# Reading a nanobody's interface with a bacterial synthetase

The target was UDP-N-acetylmuramoyl-L-alanyl-D-glutamate synthetase from Bacilli.

Target sequence: MKVIDQFKNKKVLVLGLAKSGESAARLLDKLGAIVTVNDGKPFEDNPAAQSLLEEGIKVVTGGHPLELLDEEFALMVKNPGITYSNPMIEKALAKGIPVLTEVELAYLISEAPIVGITGSNGKTTTTTMIGEVLTAAGQHGLLSGNIGYPASQVAQTASDKDTLVMELSSFQLMGVQEFHPETCGYYQPHANSYRLSWFF

Starting nanobody: DVQLQESGGGLVQAGGSLRLSCAASGSIASSRMAGWWRQAPGKEREFVARIRRDGSIKLADSVKGRFTISIDSAENTLALQMNRLKPEDTAVYYCFAKDDDTYWGQGTQVTVSS

In silico complex, binder last:
């Protein structure tokens, strides 16, 4: 993975711990961020939170206390399944805190070129077919994003000899800034998001 | 199964130093992570320090500038150098090694007298 310094000593809030949130928290901690994780599940029912706490990552479980955002976070990374109507996200946006998904983190650290697939129908079929075409061409297509493993997890071990083939939901794309795949699927402009370019 | 054995605890006056060691039955350097937690009497366990396989270190705020964590790959030991000890540092210190599962030592007592 690329060595980047932009998160070093930055306070980052990770909202939600599904596989993508857990991967994002560990990656940000590895990059030197001051990570806080917030998840709705109680601590005793939350093996992911327990494991992160053992690693020295701050966890806030059992709810979404708005007072947590009284701290000066530089960034929020949300689980893409959490809607923008969530009060934590609304307060972060009102404070001018960038709200990203782990797709942005994957882009920033990836040594592998990225092929992004989005749209309403046929994303999984198209993503799988592109992986098969890359394999037939003697290339290493690694499936990630909305299918398989989290993009931020796959990107950590991928080399410039691999290709990340990402199935992307609209929610994942709403939370990007620098994300710019080498070859495109469909992209919709978003009022508060970075525009992705299409390429074939 | 990794077995861990702490040593180097004891009684020391405030301002003094101790070096804790943790010997492992398996390669501690190949573990994803290794580190130290502590528990004072009647208190919850608290994070002290950890070191990742790639050499990245994290220390609790309460020990930054005073404690140093390291791995000796040749001796297969994890070390915690504790300087400028305070009475608040009095606790049982547990080493751990983490891959998919977490393995813990039995603990070693550190007592800092005022």
């Amino acid at each position: 993975m690329k060595v980047i310094d932009q998160f070093k000593n930055k306070k980052v809030l990770v909202l939600g711990l599904a596989k993508s949130g857990e991967s994002a928290a560990r990656l940000l901690d590895k990059l030197g961020a001051i990570v806080t994780v917030n998840d709705g599940k109680p601590f005793e029912d939350n093996p992911a939170a327990q494991s992160l706490l053992e690693e020295g990552i701050k966890v806030v479980t059992g709810g979404h206390p708005l007072e947590l955002l009284d701290e000066e976070f530089a960034l929020m990374v949300k689980n893409p399944g959490i809607t923008y109507s969530n009060p934590m996200i609304e307060k972060a946006l009102a404070k001018g805190i960038p709200v990203l998904t782990e797709v942005e983190l994957a882009y920033l650290i990836s040594e592998a070129p990225i092929v992004g697939i989005t749209g309403s129908n046929g994303k999984t079929t198209t993503t799988t077919m592109i992986g098969e075409v890359l394999t037939a061409a003697g290339q290493h297509g690694l499936l990630s994003g909305n299918i398989g493993y989290p993009a931020s997890q796959v990107a950590q071990t991928a080399s410039d000899k691999d290709t990340l083939v990402m199935e992307l939901s609209s929610f994942q794309l709403m939370g990007v800034q620098e994300f710019h795949p080498e070859t495109c699927g469909y992209y919709q402009p978003h009022a508060n998001s970075y525009r992705l370019s299409w390429f074939f | 199964d990794v077995q861990l054995q702490e040593s180097g605890g004891g009684l020391v006056q405030a301002g003094g130093s101790l070096r804790l060691s943790c010997a492992a039955s398996g390669s501690i350097a190949s573990s994803r992570m290794a580190g130290w937690w502590r528990q004072a009497p009647g208190k919850e366990r608290e994070f002290v320090a950890r070191i990742r396989r790639d050499g990245s270190i994290k220390l609790a705020d309460s020990v930054k500038g005073r404690f140093t964590i390291s791995i000796d790959s040749a001796e297969n030991t994890l070390a915690l150098q504790m300087n400028r000890l305070k009475p608040e540092d009095t606790a049982v210190y547990y080493c751990f090694a983490k891959d998919d599962d977490t393995y813990w030592g039995q603990g070693t007592q550190v007592t800092v007298s005022s």

All structures and binding outcomes described here were computed, not measured.

## The basic residues of CDR2 and CDR3

The first mutant changed the binder's lysine 58 to histidine in CDR2, and lysine 98 to arginine and threonine 102 to lysine in CDR3 (numbering runs sequentially along each chain). By the model, it was far less likely to bind than the starting design, which remained the current lead. Lys58 had formed a salt bridge with target Asp29 and a hydrogen bond to the backbone of target Gly56. Lys98 had engaged target Ser51, Glu54 and Glu55, and Thr102 had hydrogen-bonded to that same Glu54. The mutant could not be placed reliably, and no single replacement could be blamed.

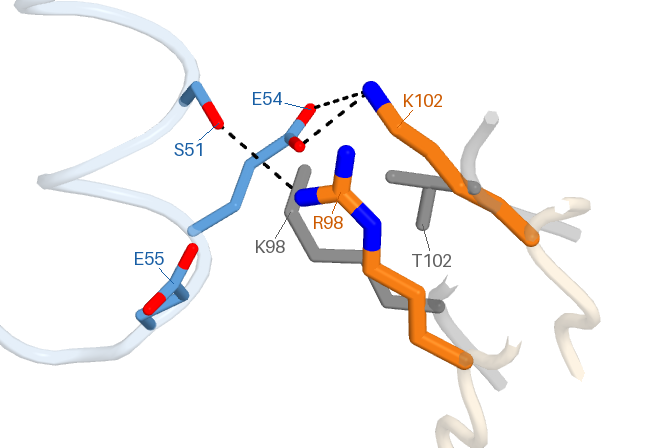
Lysine 98 to arginine and threonine 102 to lysine, with old side chains gray, new ones orange, and target Ser51, Glu54 and Glu55 blue. In every panel, a dashed line is a polar contact in that particular model; the discussion ignores those that don't recur across predictions.

Changing arginine 50 to glutamine in CDR2 made binding far less likely in the model. Arg50 had formed a salt bridge with target Asp29, and without it no dependable binding pose emerged. Glutamine can donate hydrogen bonds but is shorter and neutral, which suggested that charge, reach or both mattered here.

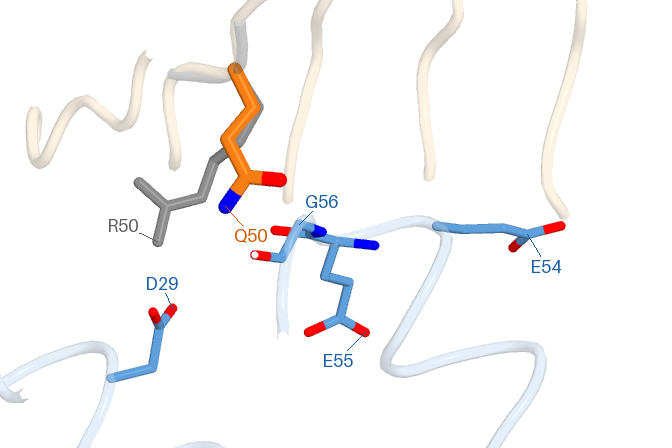
Arginine 50 to glutamine, overlaid on the earlier pose, near target Asp29, Glu55 and Gly56.

## The loops around target Asp29 and Lys30

The replacement of serine 31 to phenylalanine in CDR1 gave a design that the model judged more likely to bind, and it became the current lead. Neither the small hydroxyl side chain nor the aromatic ring made lasting contact with the target, so the contacts did not explain the gain.

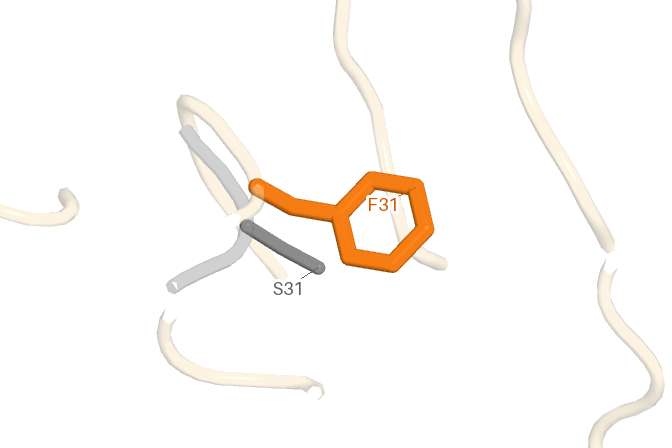
Serine 31 to phenylalanine, with no target residue near enough to be drawn.

With lysine 58 changed to arginine, the nanobody was predicted to be less likely to bind than the current lead. Arg58 kept the salt bridge with target Asp29, but its backbone hydrogen-bond partner switched from target Gly56 to Ala33. Binder Arg50 also gained a bond to the backbone of target Glu55. Since the charge was conserved, the bulkier, flat end of arginine may have fitted less well.

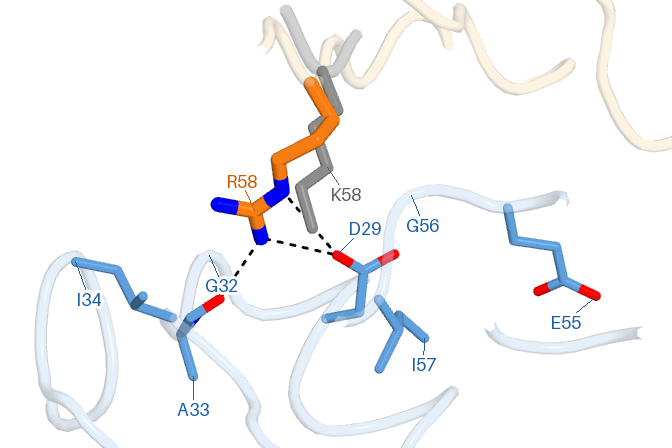
Lysine 58 to arginine beside target Asp29, Ala33 and Gly56.

Next came serine 56 to proline in CDR2, which was more likely to bind, by the model, and joined Phe31 in the current lead. Ser56 had made no lasting contact, whereas Pro56 rested against target Lys30, as binder Asp54 now did too. Arg50 gained a hydrogen bond to the backbone of target Glu55, although binder Phe47 lost contact with that residue and Lys58 lost its salt bridge. Lysine has a hydrocarbon stem beneath its charge, and the compact proline ring plausibly suited that surface.

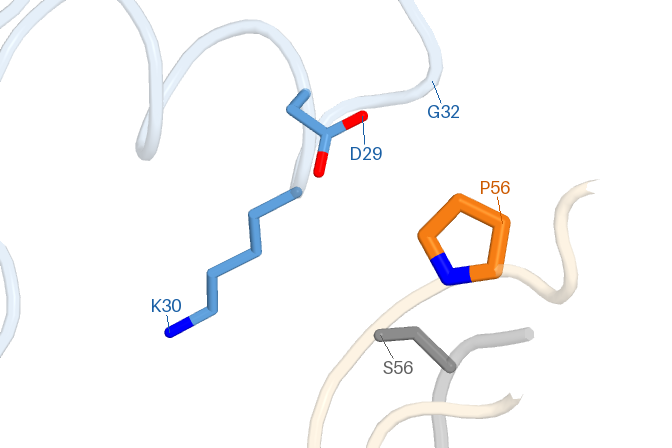
Serine 56 to proline beside target Asp29, Lys30 and Gly32.

## The glutamate helix and its neighbors

Changing lysine 98 to asparagine left the modelled nanobody far less likely to bind. Lys98 had hydrogen-bonded to target Ser51, paired with the charge of Glu54 and lain against Glu55, while Asn98 held no steady contact. A short, neutral amide probably could neither span this stretch of helix nor complement its negative charge.

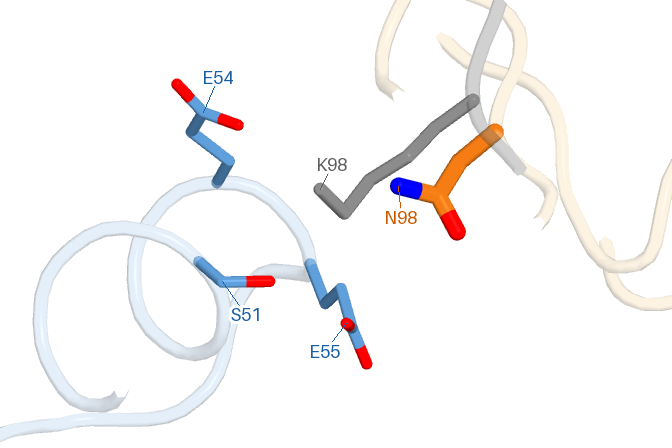
Lysine 98 to asparagine facing target Ser51, Glu54 and Glu55.

After the replacement of methionine 33 to isoleucine in CDR1, the predicted likelihood of binding was about the same, and Met33 stayed. Both side chains lay against target Glu55, so either a flexible or a branched hydrophobic group apparently served.

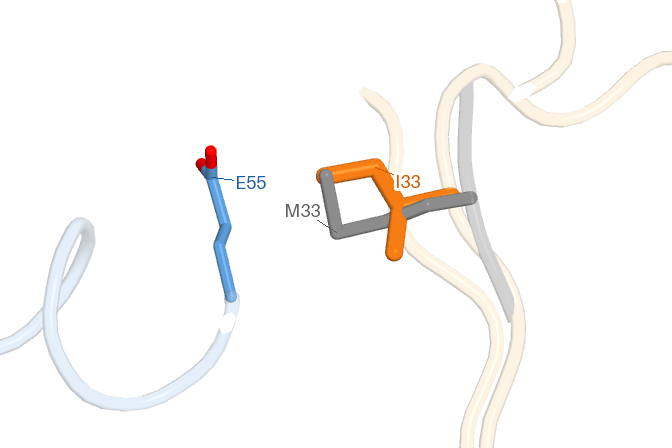
Methionine 33 to isoleucine next to target Glu55.

One mutant combined arginine 32 to glutamate in CDR1, arginine 50 to leucine, and phenylalanine 96 to arginine in CDR3. The model found it far less likely to bind and gave it no trustworthy pose. Arg32 had sat near the like charge of target Arg26 but also paired with target Glu55, so reversing its charge risked trading one repulsion for another. Leu50 could not reproduce the salt bridge to target Asp29, and Phe96 had only grazed target Glu54. Losing Arg50 alone had already been costly, but the share of each replacement here was unknown.

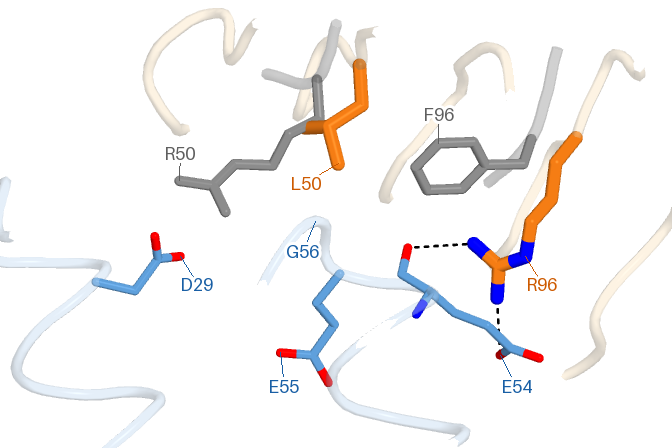
Arginine 50 to leucine and phenylalanine 96 to arginine, with target Asp29, Glu54 and Glu55.

Arginine 32 to asparagine, glycine 55 to aspartate and lysine 58 to glycine together made predicted binding far less likely. The mutant had no reliable placement. It gave up the charge that had paired with target Glu55 and the side chain that had reached the backbone of target Gly56. It also added an acid in CDR2, where binder Gly55 had just brushed target Lys30. These effects could not be separated.

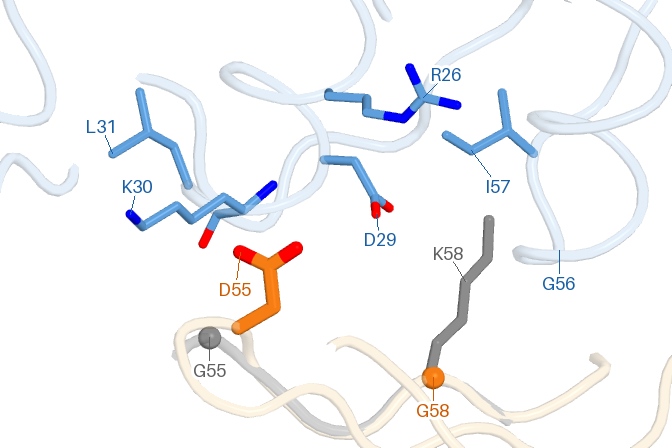
Lysine 58 to glycine and glycine 55 to aspartate, overlaid on the earlier pose, near target Asp29, Lys30 and Gly56.

## Packing around target Lys30 and Glu54

The mutant carrying proline 56 to tyrosine was, by the model, far less likely to bind than the current lead. Tyr56 still lay against target Lys30, but binder Asp54 no longer did. Meanwhile, Phe47 regained contact with target Glu55, and Lys58 its salt bridge with target Asp29. These shifts did not account for so large a drop, though the big ring may have been awkward for the loop.

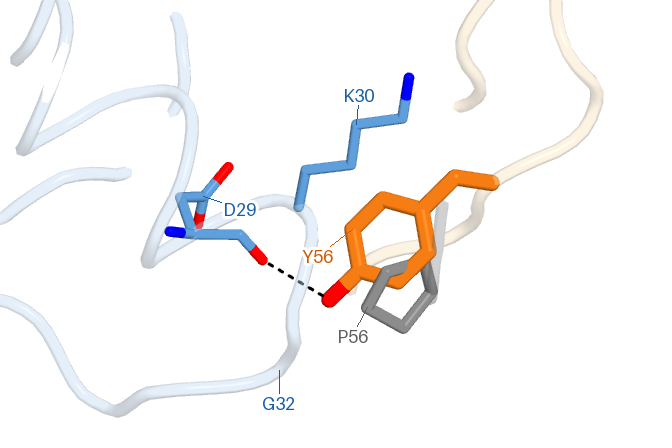
Proline 56 to tyrosine beside target Asp29, Lys30 and Gly32.

Binding became far less likely in the model when threonine 102 was changed to glycine. Threonine offers both a hydroxyl and a methyl group, and Thr102 had hydrogen-bonded to target Glu54 while nestling against it. Gly102 did neither. In the binder's framework, Trp37 lost its bond to that glutamate's backbone and Trp104 lost its contact with it. Lys98 gained a bond to the backbone of target Ser51 but approached the positive target Arg26. Although Phe96 closed in on Glu54, the pattern suggested that Thr102 helped organize several neighboring contacts.

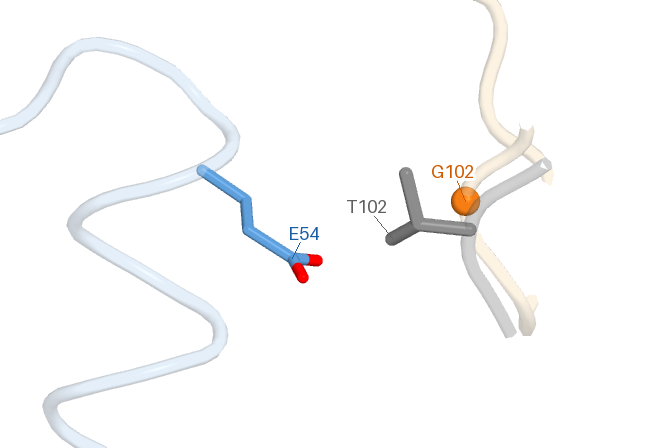
Threonine 102 to glycine next to target Glu54.

Proline 56 to glutamine left the design about as likely to bind, by the model, and Pro56 was retained. Gln56 lay along target Lys30 and hydrogen-bonded to its backbone, and Phe47 regained contact with target Glu55. However, binder Asp54 lost both its packing and its salt bridge with Lys30. The gains and losses may have cancelled, and proline's rigidity did not appear essential.

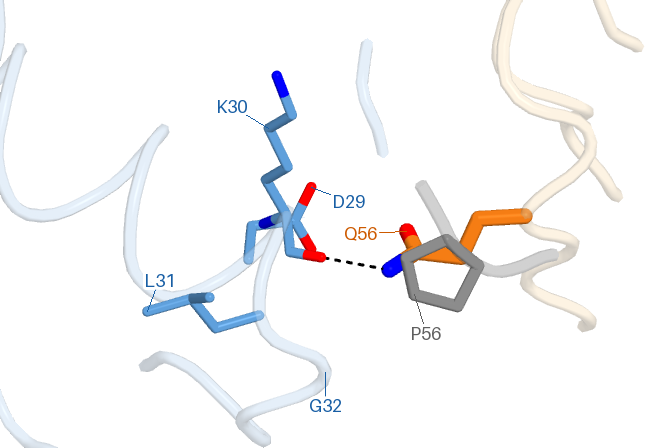
Proline 56 to glutamine beside target Asp29, Lys30, Leu31 and Gly32.

With phenylalanine 96 changed to asparagine, the model rated binding less likely. Either residue only skimmed target Glu54, but the binder's tryptophans were affected. Trp37 lost its contact with target Leu53 and its bond to the Glu54 backbone, and Trp104 parted from Glu54. The phenyl ring probably braced these neighbors, a reminder to look beyond a residue's own contacts.

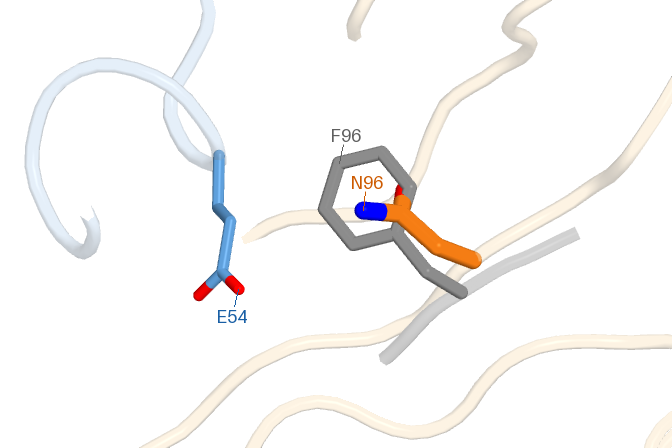
Phenylalanine 96 to asparagine near target Glu54.

Alanine 34 to serine in CDR1 arrived with arginine 52 to leucine and isoleucine 57 to threonine in CDR2. This mutant was predicted to be more likely to bind, and all three replacements entered the current lead. Binder positions 34 and 57 had no lasting target contact before or after. Leu52 gave up Arg52's salt bridge with target Asp29 but still rested on target Lys30.

Around it, Lys58 recovered its salt bridge with target Asp29, and Arg50 moved its backbone hydrogen bond from target Glu55 to Asp29. Phe47 again met target Glu55, while binder Asp54 stopped packing against Lys30 but kept their salt bridge. Removing one of the positive charges crowded around Asp29 may have let the others settle, although no mutant isolated that replacement.

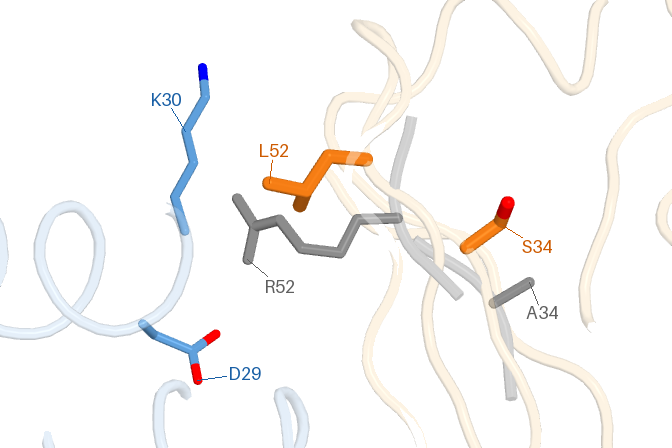
Arginine 52 to leucine and alanine 34 to serine, with target Asp29 and Lys30.

## The partners of the target's acidic side chains

Methionine 33 to isoleucine was then tried in this new background, where it was about as likely to bind as the current lead, by the model. Ile33 kept the contact with target Glu55. Binder Lys98 exchanged packing against target Ser51 for a bond to its backbone and gained a salt bridge with target Glu55, but drew near the like charge of target Arg26. With no clear net benefit, Met33 stayed.

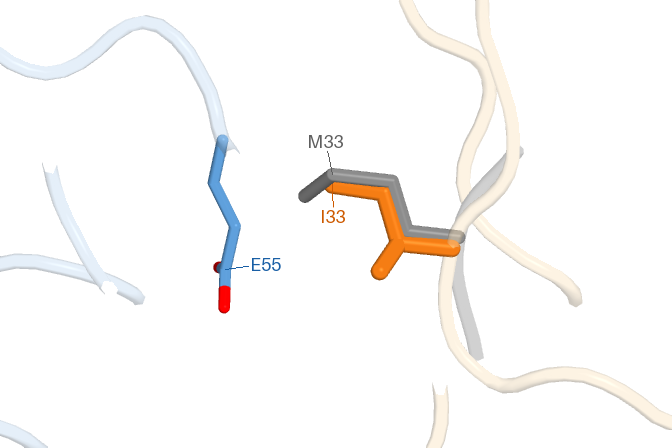
Methionine 33 to isoleucine alongside target Glu55.

Combining proline 56 to aspartate, lysine 98 to arginine and threonine 102 to lysine made the design far less likely to bind in the prediction. Arg98 and Lys102 both formed salt bridges with target Glu54, and binder Met33 and Phe96 closed against it. Yet Arg98 lacked lysine's contacts with target Ser51 and Glu55, and neither Asp56 nor Leu52 held on to target Lys30. Trp37 and Arg50 also lost hydrogen bonds to the target backbone. Extra charge pairing apparently could not make up for the poorer fit, whichever replacements caused it.

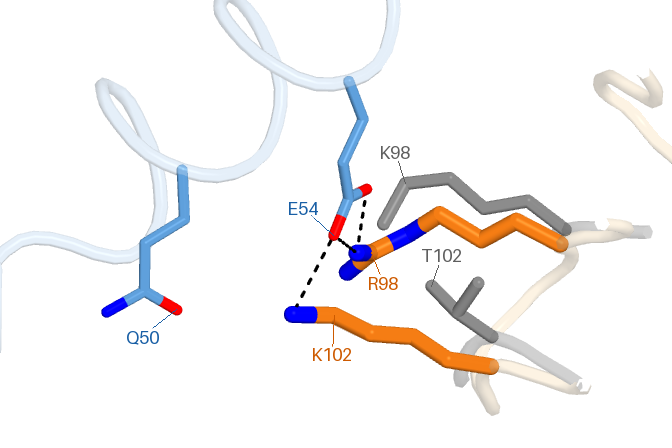
Lysine 98 to arginine and threonine 102 to lysine near target Gln50 and Glu54, with the old binder overlaid on the new pose.

Arginine 50 to serine produced a mutant far less likely to bind, by the model. Arg50 had gripped both the carboxylate and the backbone of target Asp29, and with serine no convincing pose was found. As with glutamine, this pointed to a need for a long, positive side chain.

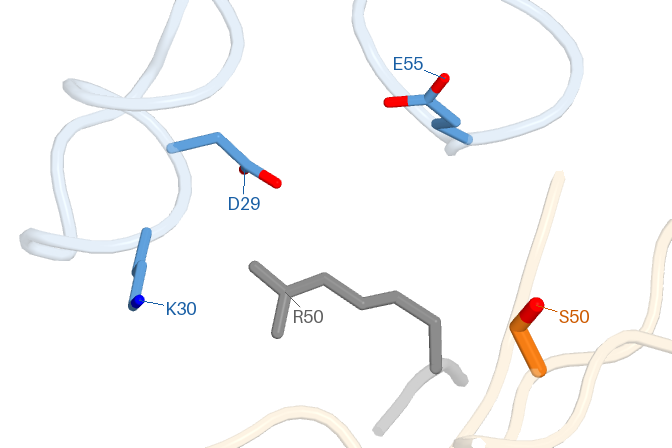
Arginine 50 to serine near target Asp29, Lys30 and Glu55.

When threonine 102 was changed to glutamine, predicted binding became less likely. Gln102 still lay against target Glu54 but lacked the hydrogen bond. Trp37 lost contact with target Leu53 and Trp104 with Glu54, while Lys98 traded packing on target Ser51 for a bond to its backbone and a salt bridge with target Glu55. Glutamine's polar group may have extended too far, and its remaining packing could explain why the drop was smaller than with glycine.

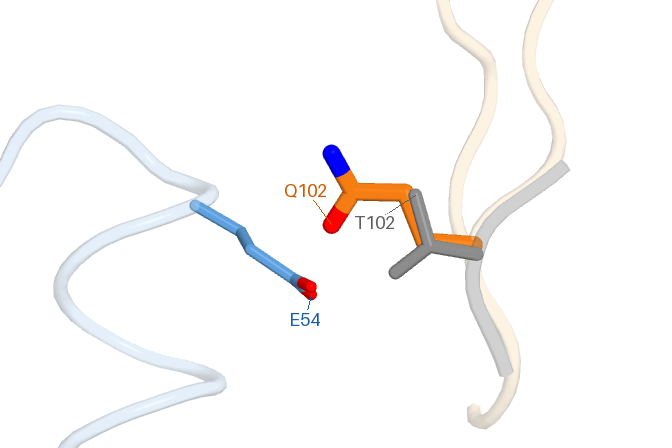
Threonine 102 to glutamine next to target Glu54.

## The whole interface

The best design carried serine 31 to phenylalanine, alanine 34 to serine, arginine 52 to leucine, serine 56 to proline and isoleucine 57 to threonine. By the model, it was far more likely to bind than the starting nanobody, and its interface was predicted with confidence.

Final nanobody: DVQLQESGGGLVQAGGSLRLSCAASGSIASFRMSGWWRQAPGKEREFVARILRDGPTKLADSVKGRFTISIDSAENTLALQMNRLKPEDTAVYYCFAKDDDTYWGQGTQVTVSS

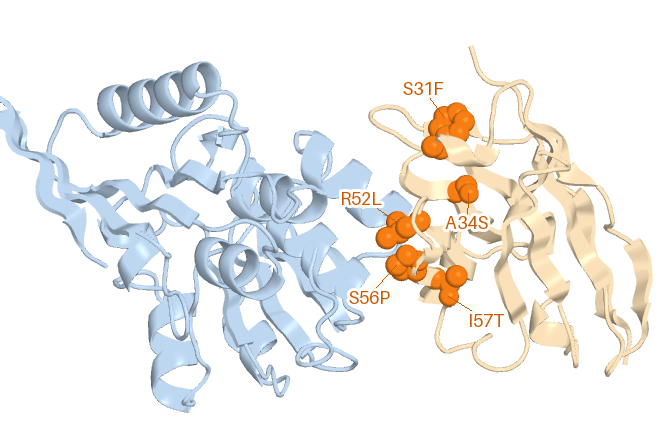
The final complex, with the target pale blue, the binder pale orange and side chains that differ from the start as orange spheres.

The predictions favored precisely placed positive charges facing the target's acids: binder Arg50 and Lys58 at Asp29, and Lys98 at Glu54. Arg32 paired with target Glu55 but was never changed alone. Around target Glu54, they favored the binder's small, hydroxyl-bearing Thr102 and an aromatic Phe96 alongside the framework contacts of Trp37 and Trp104. Methionine or isoleucine at position 33 served against target Glu55, which Phe47 also touched. At target Lys30, the preferred design offered Asp54 for the charge and Leu52 and Pro56 for packing, and glutamine at 56 did about as well as proline when tried.

The predictions argued against neutral, shorter residues at binder positions 50 and 98, arginine at 58, tyrosine at 56, asparagine at 96, and replacements that removed the hydroxyl of Thr102. Simply adding positive charge was not favored either, since the best design carried one arginine fewer than the start.